# Nanobody mutants against the acetolactate synthase small subunit

The surface covered by the nanobody comprised a short loop, a helix and a neighboring strand of the acetolactate synthase small subunit from Actinomycetes. All structures and binding outcomes were computational predictions, and none was measured.

Target sequence: MTRHSLSLLLRNEPGALARIVVLFSSRGVDVESLSLAPVERGDLSRLDVVVDLQAGRTVVQLIKQLGRVVDVKNVVDRTHDEALELGA

Starting nanobody: ELQLVESGGGLVQAGGSLTVSCAASGFTGSVILEGWSRQAPGKERELVAGIDSDGPTFYADTVKGRFTISRDNAKNTLYLQMNSLKPEDTAMYYCARFLRSRSNPKRLGLYWGQGTQVTVSG

Predicted structure:
Amino acid sequence: MTRHSLSLLLRNEPGALARIVVLFSSRGVDVESLSLAPVERGDLSRLDVVVDLQAGRTVVQLIKQLGRVVDVKNVVDRTHDEALELGA
Amino acid sequence: ELQLVESGGGLVQAGGSLTVSCAASGFTGSVILEGWSRQAPGKERELVAGIDSDGPTFYADTVKGRFTISRDNAKNTLYLQMNSLKPEDTAMYYCARFLRSRSNPKRLGLYWGQGTQVTVSG
């Protein structure tokens, strides 16, 4: 089981979060934490999630699947950003 | 612990109407979103309708204009009003809630009921 931090840029559409959550459930992805907040301008929101992946599953595959959701504009793996933030 | 119990399913003629209910008990924390999904024999479970915590509703394209989701907070009950039913609406209907786990408050989970069968004949 591996832990990953992801940031998703979502359109502010009803049901966007639900489609993401159902995707996590159907892929057996455990959600450890979740926060959703509007971006300063526009019709967008940022979804920050920490997930646990079962052995044999890759974050690359999950990111690809998330990118196919119509509401998702961008997916970023921020797992290593903790080290980048400390260095910056 | 959260328990979700669906009821109100049954046999209905095409063009008819039916309301299914989902009573929730055992957990009183913040619900992030809740809704209905359905699973027909041989098919994957699909999202039908939902309500975000702020109150906006959403629907699958296949049910827009025919189905209405609503919530009674005093009864802790979620409803799905289904009108103009078609044979392809035949499925097991499951309610669900996305919320923070009581046993592990750092975990979020999608919790399902056991389902109520809706069968549309004709």

Residues are numbered sequentially along each chain, not by an antibody scheme. All mutations were in the binder, and each mutant was compared with the parent sequence, the best design up to that point.

## Phe58 to Trp and Arg107 to Tyr

Phe58 in CDR2 became Trp, and Arg107 in CDR3 became Tyr. Neither had assignable contacts, because the starting design could not be placed reliably on the target. The calculation disfavored the pair. This mutant's placement was also uncertain, leaving no structural explanation.

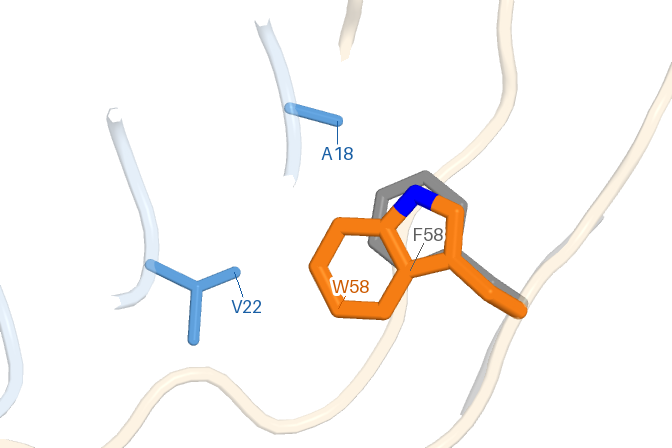
Phe58 to Trp near target Ala18 and Val22, with the parent superposed on the mutant's pose (old side chain gray, new orange, target residues blue). Dashes in these pictures mark polar contacts in a single prediction; the description keeps to bonds found in a majority of the models.

## Pro56 to Ser

Ser replaced Pro56 in CDR2, whose contacts were likewise undefined. Computed binding went up, and this mutant became the parent sequence. The nanobody now had a defined pose, with Ser56 against target Pro14. Removing proline's backbone constraint may have let CDR2 fit the target loop.

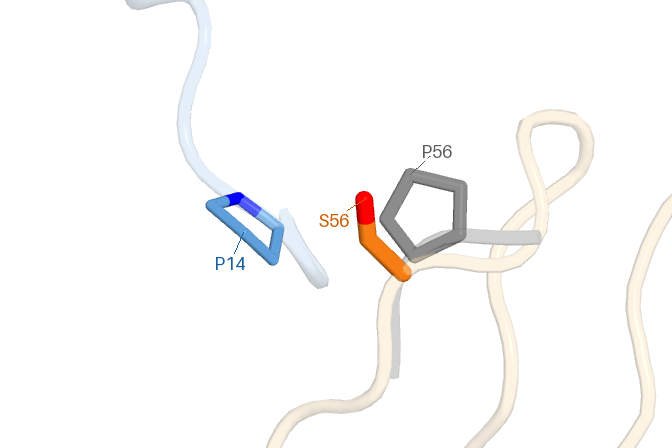
Pro56 to Ser beside target Pro14.

## Asp52 to Lys and Leu108 to Val

Asp52 in CDR2, which grazed target Pro14 and Gly15, became Lys, while Leu108 in CDR3, which lay against target Val31, Ser33 and Leu34, became Val. Computed binding fell sharply. No reliable pose remained, and either the charge reversal or the shorter, β-branched valine could have been responsible.

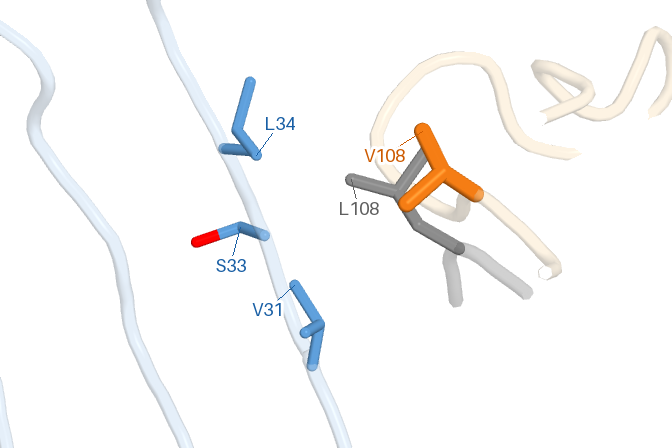
Leu108 to Val, superposed on the parent's pose, with target Val31, Ser33 and Leu34.

## Ile32 to Tyr

Ile32 in CDR1, in marginal contact with target Leu17, was mutated to Tyr. The calculation favored the mutation, and it was kept. Tyr32 rested on target Leu17 and Leu36, suggesting that the larger ring bridged helix and strand. The pose also shifted: framework Glu44 formed a salt bridge with target Arg27, binder Arg45 met target Val22, and binder Leu33 moved from the helix to target Pro14.

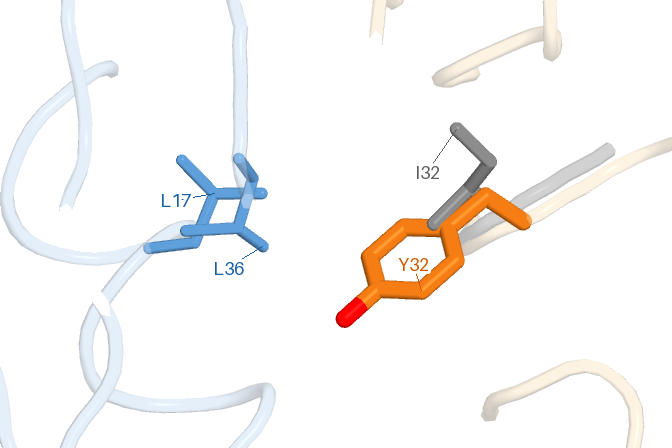
Ile32 to Tyr with target Leu17 and Leu36, the parent superposed on the mutant's pose.

## Asp52 to Thr

Asp52, by now resting against target Pro14, was changed to Thr. Computed binding went down. Thr52 only brushed that proline, and in a shifted pose binder Tyr32 left target Leu17 and Leu36 for Leu34. Losing that bridge may have outweighed new CDR3 contacts with target Asp30 and Val31.

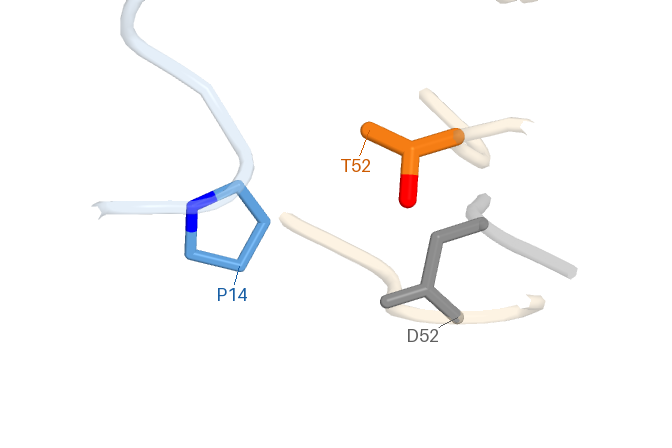
Asp52 to Thr beside target Pro14.

## Phe58 to Tyr and Arg107 to Leu

Tyr replaced Phe58, which covered target Pro14, Gly15 and Ala18, and Leu replaced Arg107, which skimmed target Glu32 through Ser35. The pair was strongly disfavored by the calculation and gave no dependable pose. A hydroxyl may have suited the nonpolar patch poorly, but the two effects could not be separated.

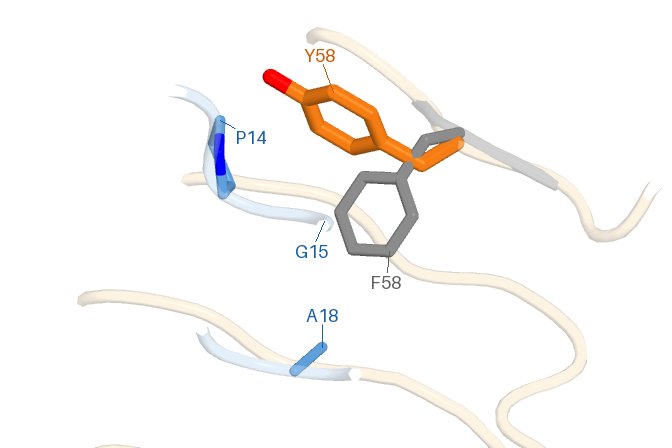
Phe58 to Tyr, superposed on the parent's pose, with target Pro14, Gly15 and Ala18.

## Leu33 to Glu

Leu33 in CDR1, which leaned on target Pro14, became Glu. Computed binding rose, and Glu33 joined Tyr32 and Ser56 in the parent sequence. The glutamate made only light contact with target Gly15 and Ala18, too little to explain the gain.

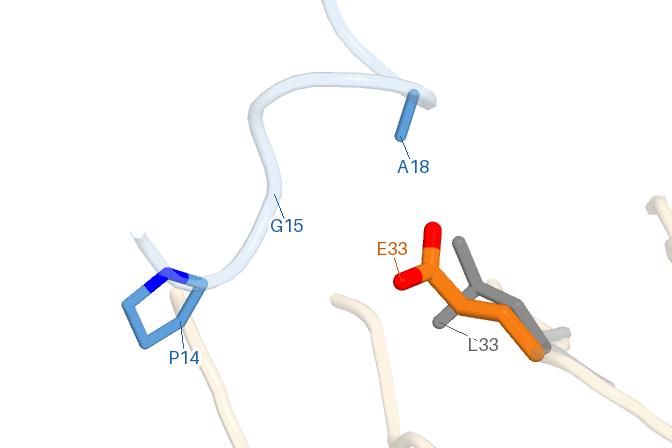
Leu33 to Glu with target Pro14, Gly15 and Ala18.

## Phe98 to Pro and Arg107 to Ile

In CDR3, Phe98 became Pro and Arg107 became Ile. The ring had sat on target Leu17, Val21 and Leu34, while the arginine had brushed target Ser33 through Ser35. Computed binding dropped steeply, and the pose became uncertain. Proline may have emptied a hydrophobic site and distorted the loop, although Ile107 could also have contributed.

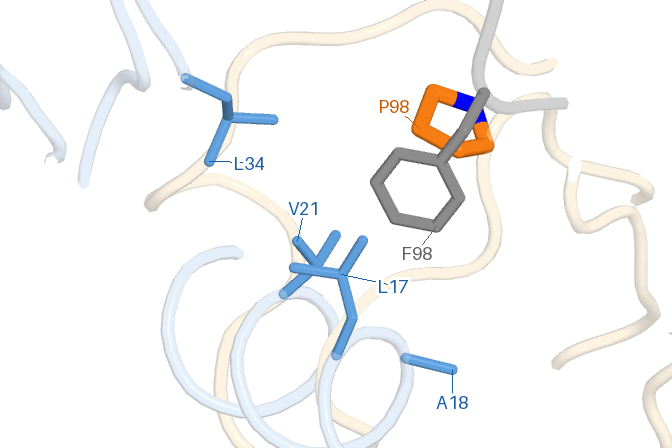
Phe98 to Pro, superposed on the parent's pose, with target Leu17, Ala18, Val21 and Leu34.

## Glu33 to Asp

Glu33, lightly touching target Gly15 and Ala18, was shortened to Asp. The calculation strongly disfavored this mutant, which could not be placed reliably. Since the charge was unchanged, side-chain reach or backbone preference probably mattered.

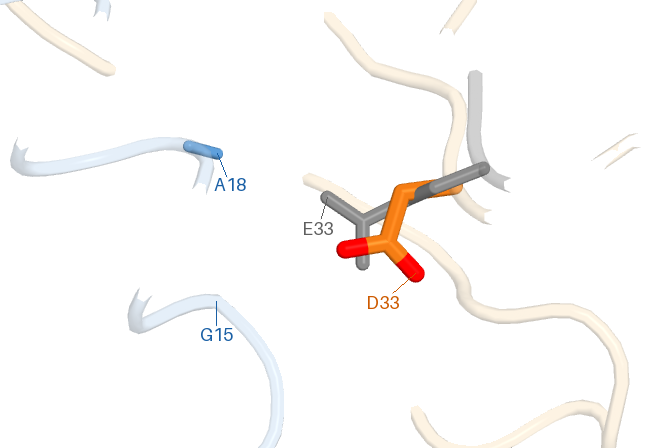
Glu33 to Asp near target Gly15 and Ala18.

## Glu33 to Ser

The same Glu33, at the edge of target Gly15 and Ala18, was mutated to Ser. Computed binding declined, though less than with Asp. Ser33 made no consistent target contact. Both residues may have been too short, with a misplaced charge costing more than a neutral hydroxyl.

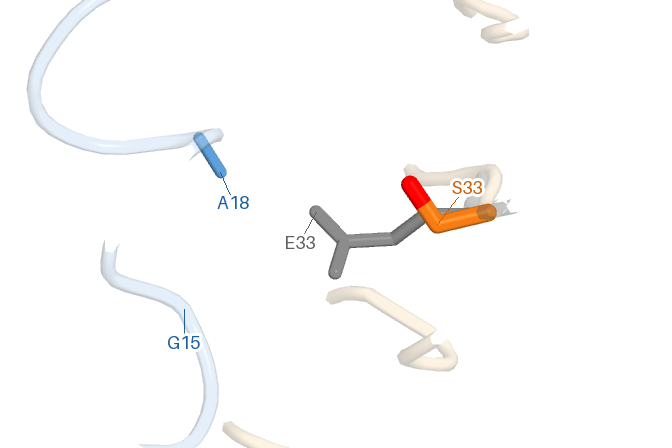
Glu33 to Ser near target Gly15 and Ala18.

## Leu108 to Tyr

Tyr replaced Leu108, whose backbone hydrogen-bonded to that of target Leu34 and which also lay against target Leu36. Computed binding went far down. No trustworthy pose emerged, possibly because the ring crowded the backbone pairing.

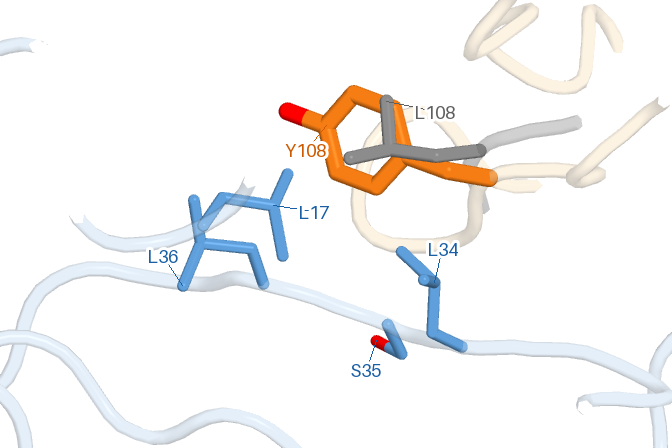
Leu108 to Tyr with target Leu17, Leu34, Ser35 and Leu36.

## Leu108 to Phe

Leu108, the partner of target Leu34 and Leu36, was next changed to Phe. This mutant was heavily disfavored by the calculation and lacked a defined pose. Because Phe has no hydroxyl, ring size or shape was the likelier problem in both mutants.

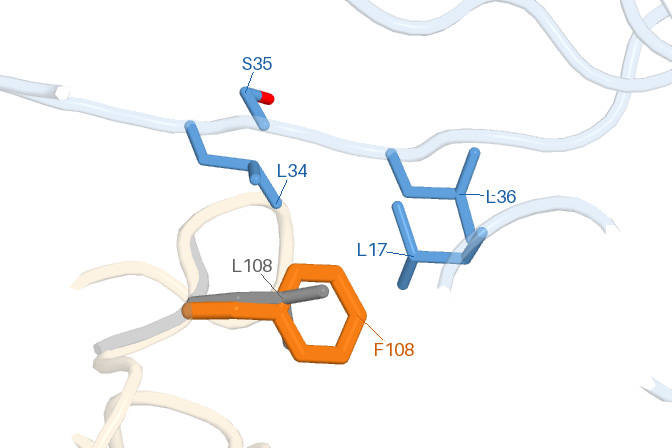
Leu108 to Phe with target Leu17, Leu34, Ser35 and Leu36.

## Arg100 to Lys

Arg100 in CDR3, which just reached target Leu36, became Lys. Computed binding was essentially unchanged, and the parent sequence was retained. Lys100 had no persistent target contact, consistent with a peripheral position.

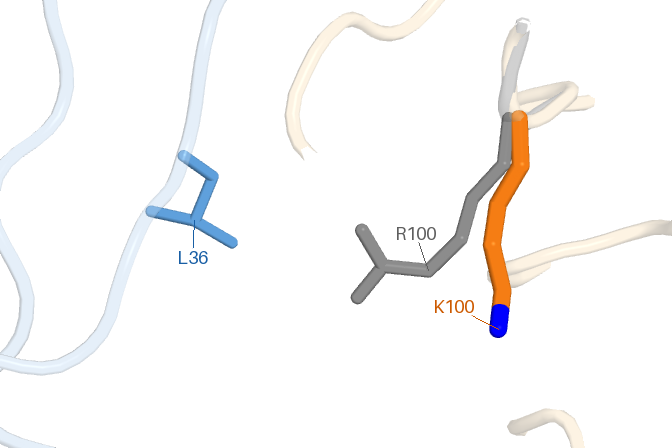
Arg100 to Lys near target Leu36.

## Glu33 to Asp and Leu110 to Lys

Glu33, grazing target Gly15 and Ala18, became Asp, and CDR3 Leu110, seated on target Val21, became Lys. A large fall in computed binding followed, with no reliable pose. Lysine would be expected to suit a nonpolar contact poorly, but Asp33 alone had already caused a large loss.

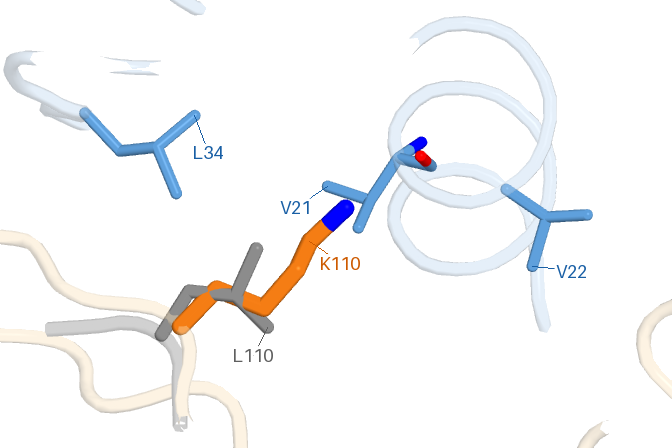
Leu110 to Lys, superposed on the parent's pose, with target Val21, Val22 and Leu34.

## Leu108 to Trp

Trp was substituted for Leu108 alongside target Leu34 and Leu36. The calculation strongly disfavored it. The pose was again unresolved, supporting the inference that aromatic rings fitted poorly beside this strand.

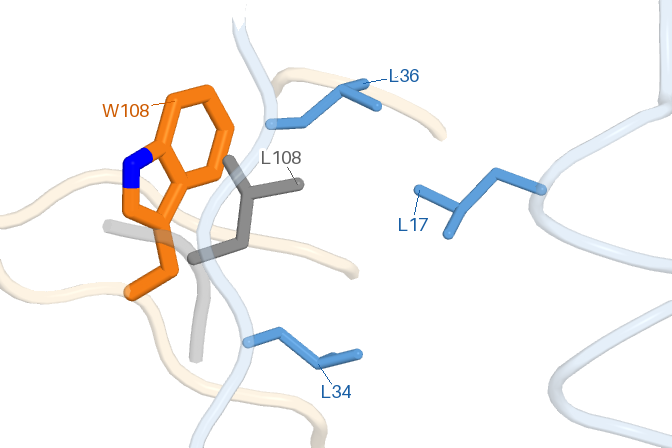
Leu108 to Trp, superposed on the parent's pose, with target Leu17, Leu34 and Leu36.

## Phe58 to Met

Phe58, lying over target Pro14, Gly15 and Ala18, was mutated to Met. Computed binding decreased greatly, and no contacts could be assigned. Although hydrophobic, flexible methionine probably could not replace a flat ring against these small residues.

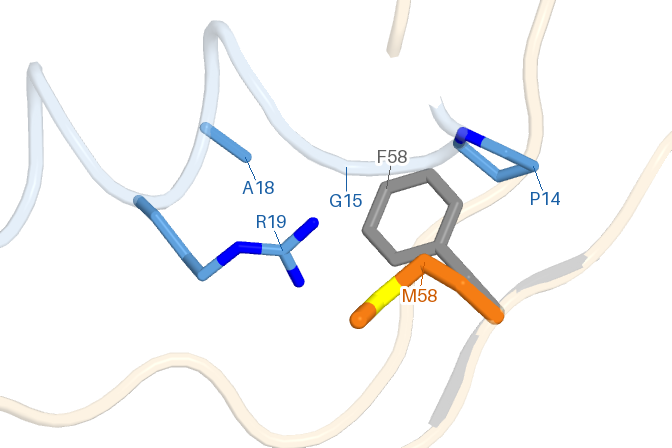
Phe58 to Met, superposed on the parent's pose, with target Pro14, Gly15, Ala18 and Arg19.

## Phe98 to Ile and Lys106 to His

Ile replaced Phe98, which contacted target Leu17, Val21 and Leu34. His replaced CDR3 Lys106, which paired with the backbone of target Leu36 and touched target Ala37. Computed binding stayed about level, and neither mutation was kept.

Ile98 retained only target Leu17, while His106 preserved the pairing and added hydrogen bonds with target Ser35 and Leu36. Gains along the strand may have offset lost hydrophobic contact.

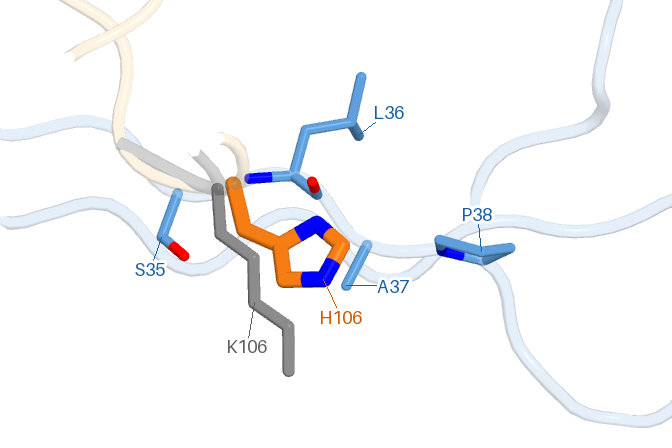
Lys106 to His with target Ser35, Leu36, Ala37 and Pro38.

## Asp52 to Thr and Lys106 to Ser

Asp52, which no longer made consistent target contact, became Thr, and Lys106, adjoining target Leu36 and Ala37, became Ser. The pair was favored by the calculation, and both mutations entered the parent sequence.

Thr52 settled against target Pro14, while Ser106 kept the backbone hydrogen bond with target Leu36 but lost target Ala37. Binder Glu33 gained a hydrogen bond to the backbone of target Gly15, and binder Leu47 and Phe98 reached target Val22 and Ala18, respectively. Thr52 alone had been disfavored in a parent carrying Leu33, so its effect may have depended on Glu33 or Ser106, or Ser106 may have supplied the gain.

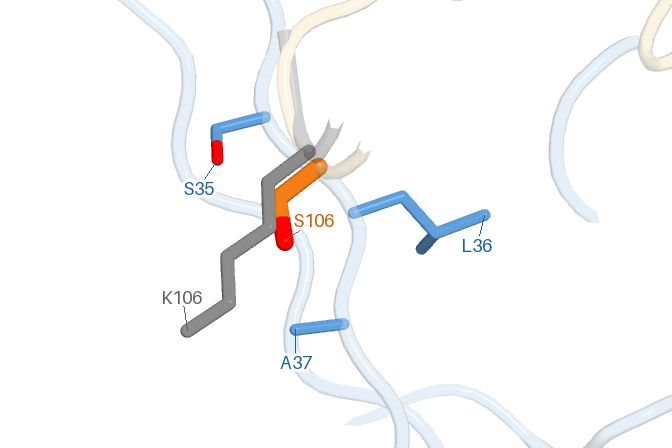
Lys106 to Ser with target Ser35, Leu36 and Ala37.

## Arg107 to Asn and Leu108 to Trp

Arg107, skirting target Ser33 through Ser35, became Asn, and Leu108, engaged with target Leu34 and Leu36, became Trp. Computed binding went down sharply.

Asn107 had no stable target contact, and Trp108 lay across target Leu34 through Leu36 without the backbone hydrogen bond. The recently gained contacts of binder Glu33, Thr52 and Phe98 also disappeared. The bulky indole plausibly displaced the binder, in keeping with the loss from Trp108 alone.

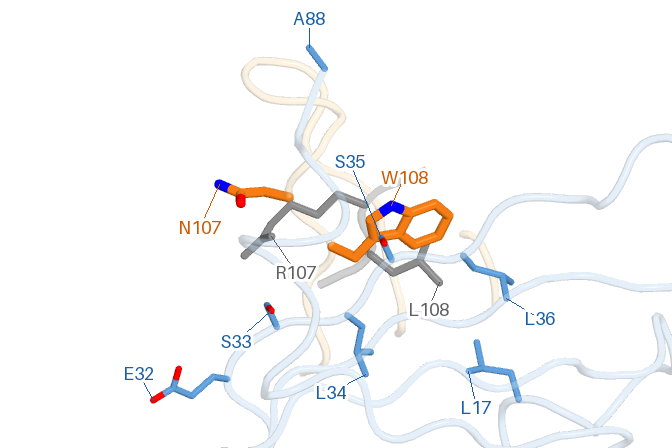
Arg107 to Asn and Leu108 to Trp with target Leu17, Glu32 through Leu36, and Ala88.

## The resulting design and the target's preferences

The best design carried Ile32 to Tyr, Leu33 to Glu, Asp52 to Thr, Pro56 to Ser and Lys106 to Ser. Its computed binding was far above that of the start, and its interface was predicted with moderate confidence.

Final nanobody: ELQLVESGGGLVQAGGSLTVSCAASGFTGSVYEEGWSRQAPGKERELVAGITSDGSTFYADTVKGRFTISRDNAKNTLYLQMNSLKPEDTAMYYCARFLRSRSNPSRLGLYWGQGTQVTVSG

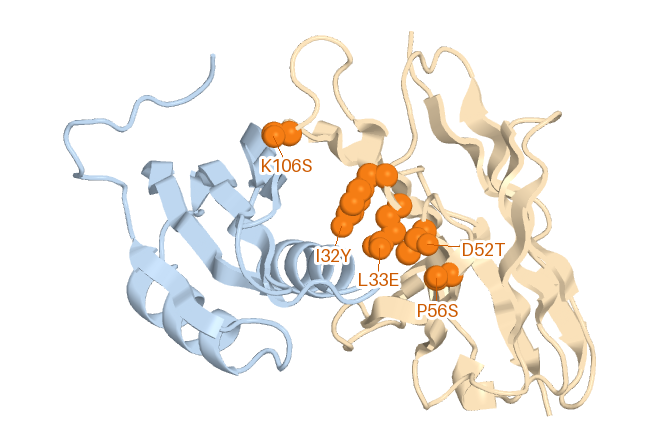
The final complex, with the target pale blue, the binder pale orange and side chains differing from the start as orange spheres.

The predictions favored hydrophobic cover of the target's helix and strand, supplied by binder Tyr32, Phe98 and Leu110, although Ile98 was tolerated alongside His106. Binder positions 106 and 108 paired with the strand's backbone, an arrangement that accommodated Lys, His or Ser at 106 but preferred Leu at 108. Framework Glu44, Arg45 and Leu47 added polar and nonpolar contacts along the helix but were never varied.

At the target loop, the predictions favored a binder with a phenyl ring at 58, Ser rather than Pro at 56, the reach of Glu at 33, and Thr52 when combined with Ser106. They argued against aromatic rings at 108, short polar side chains at 33 and methionine at 58.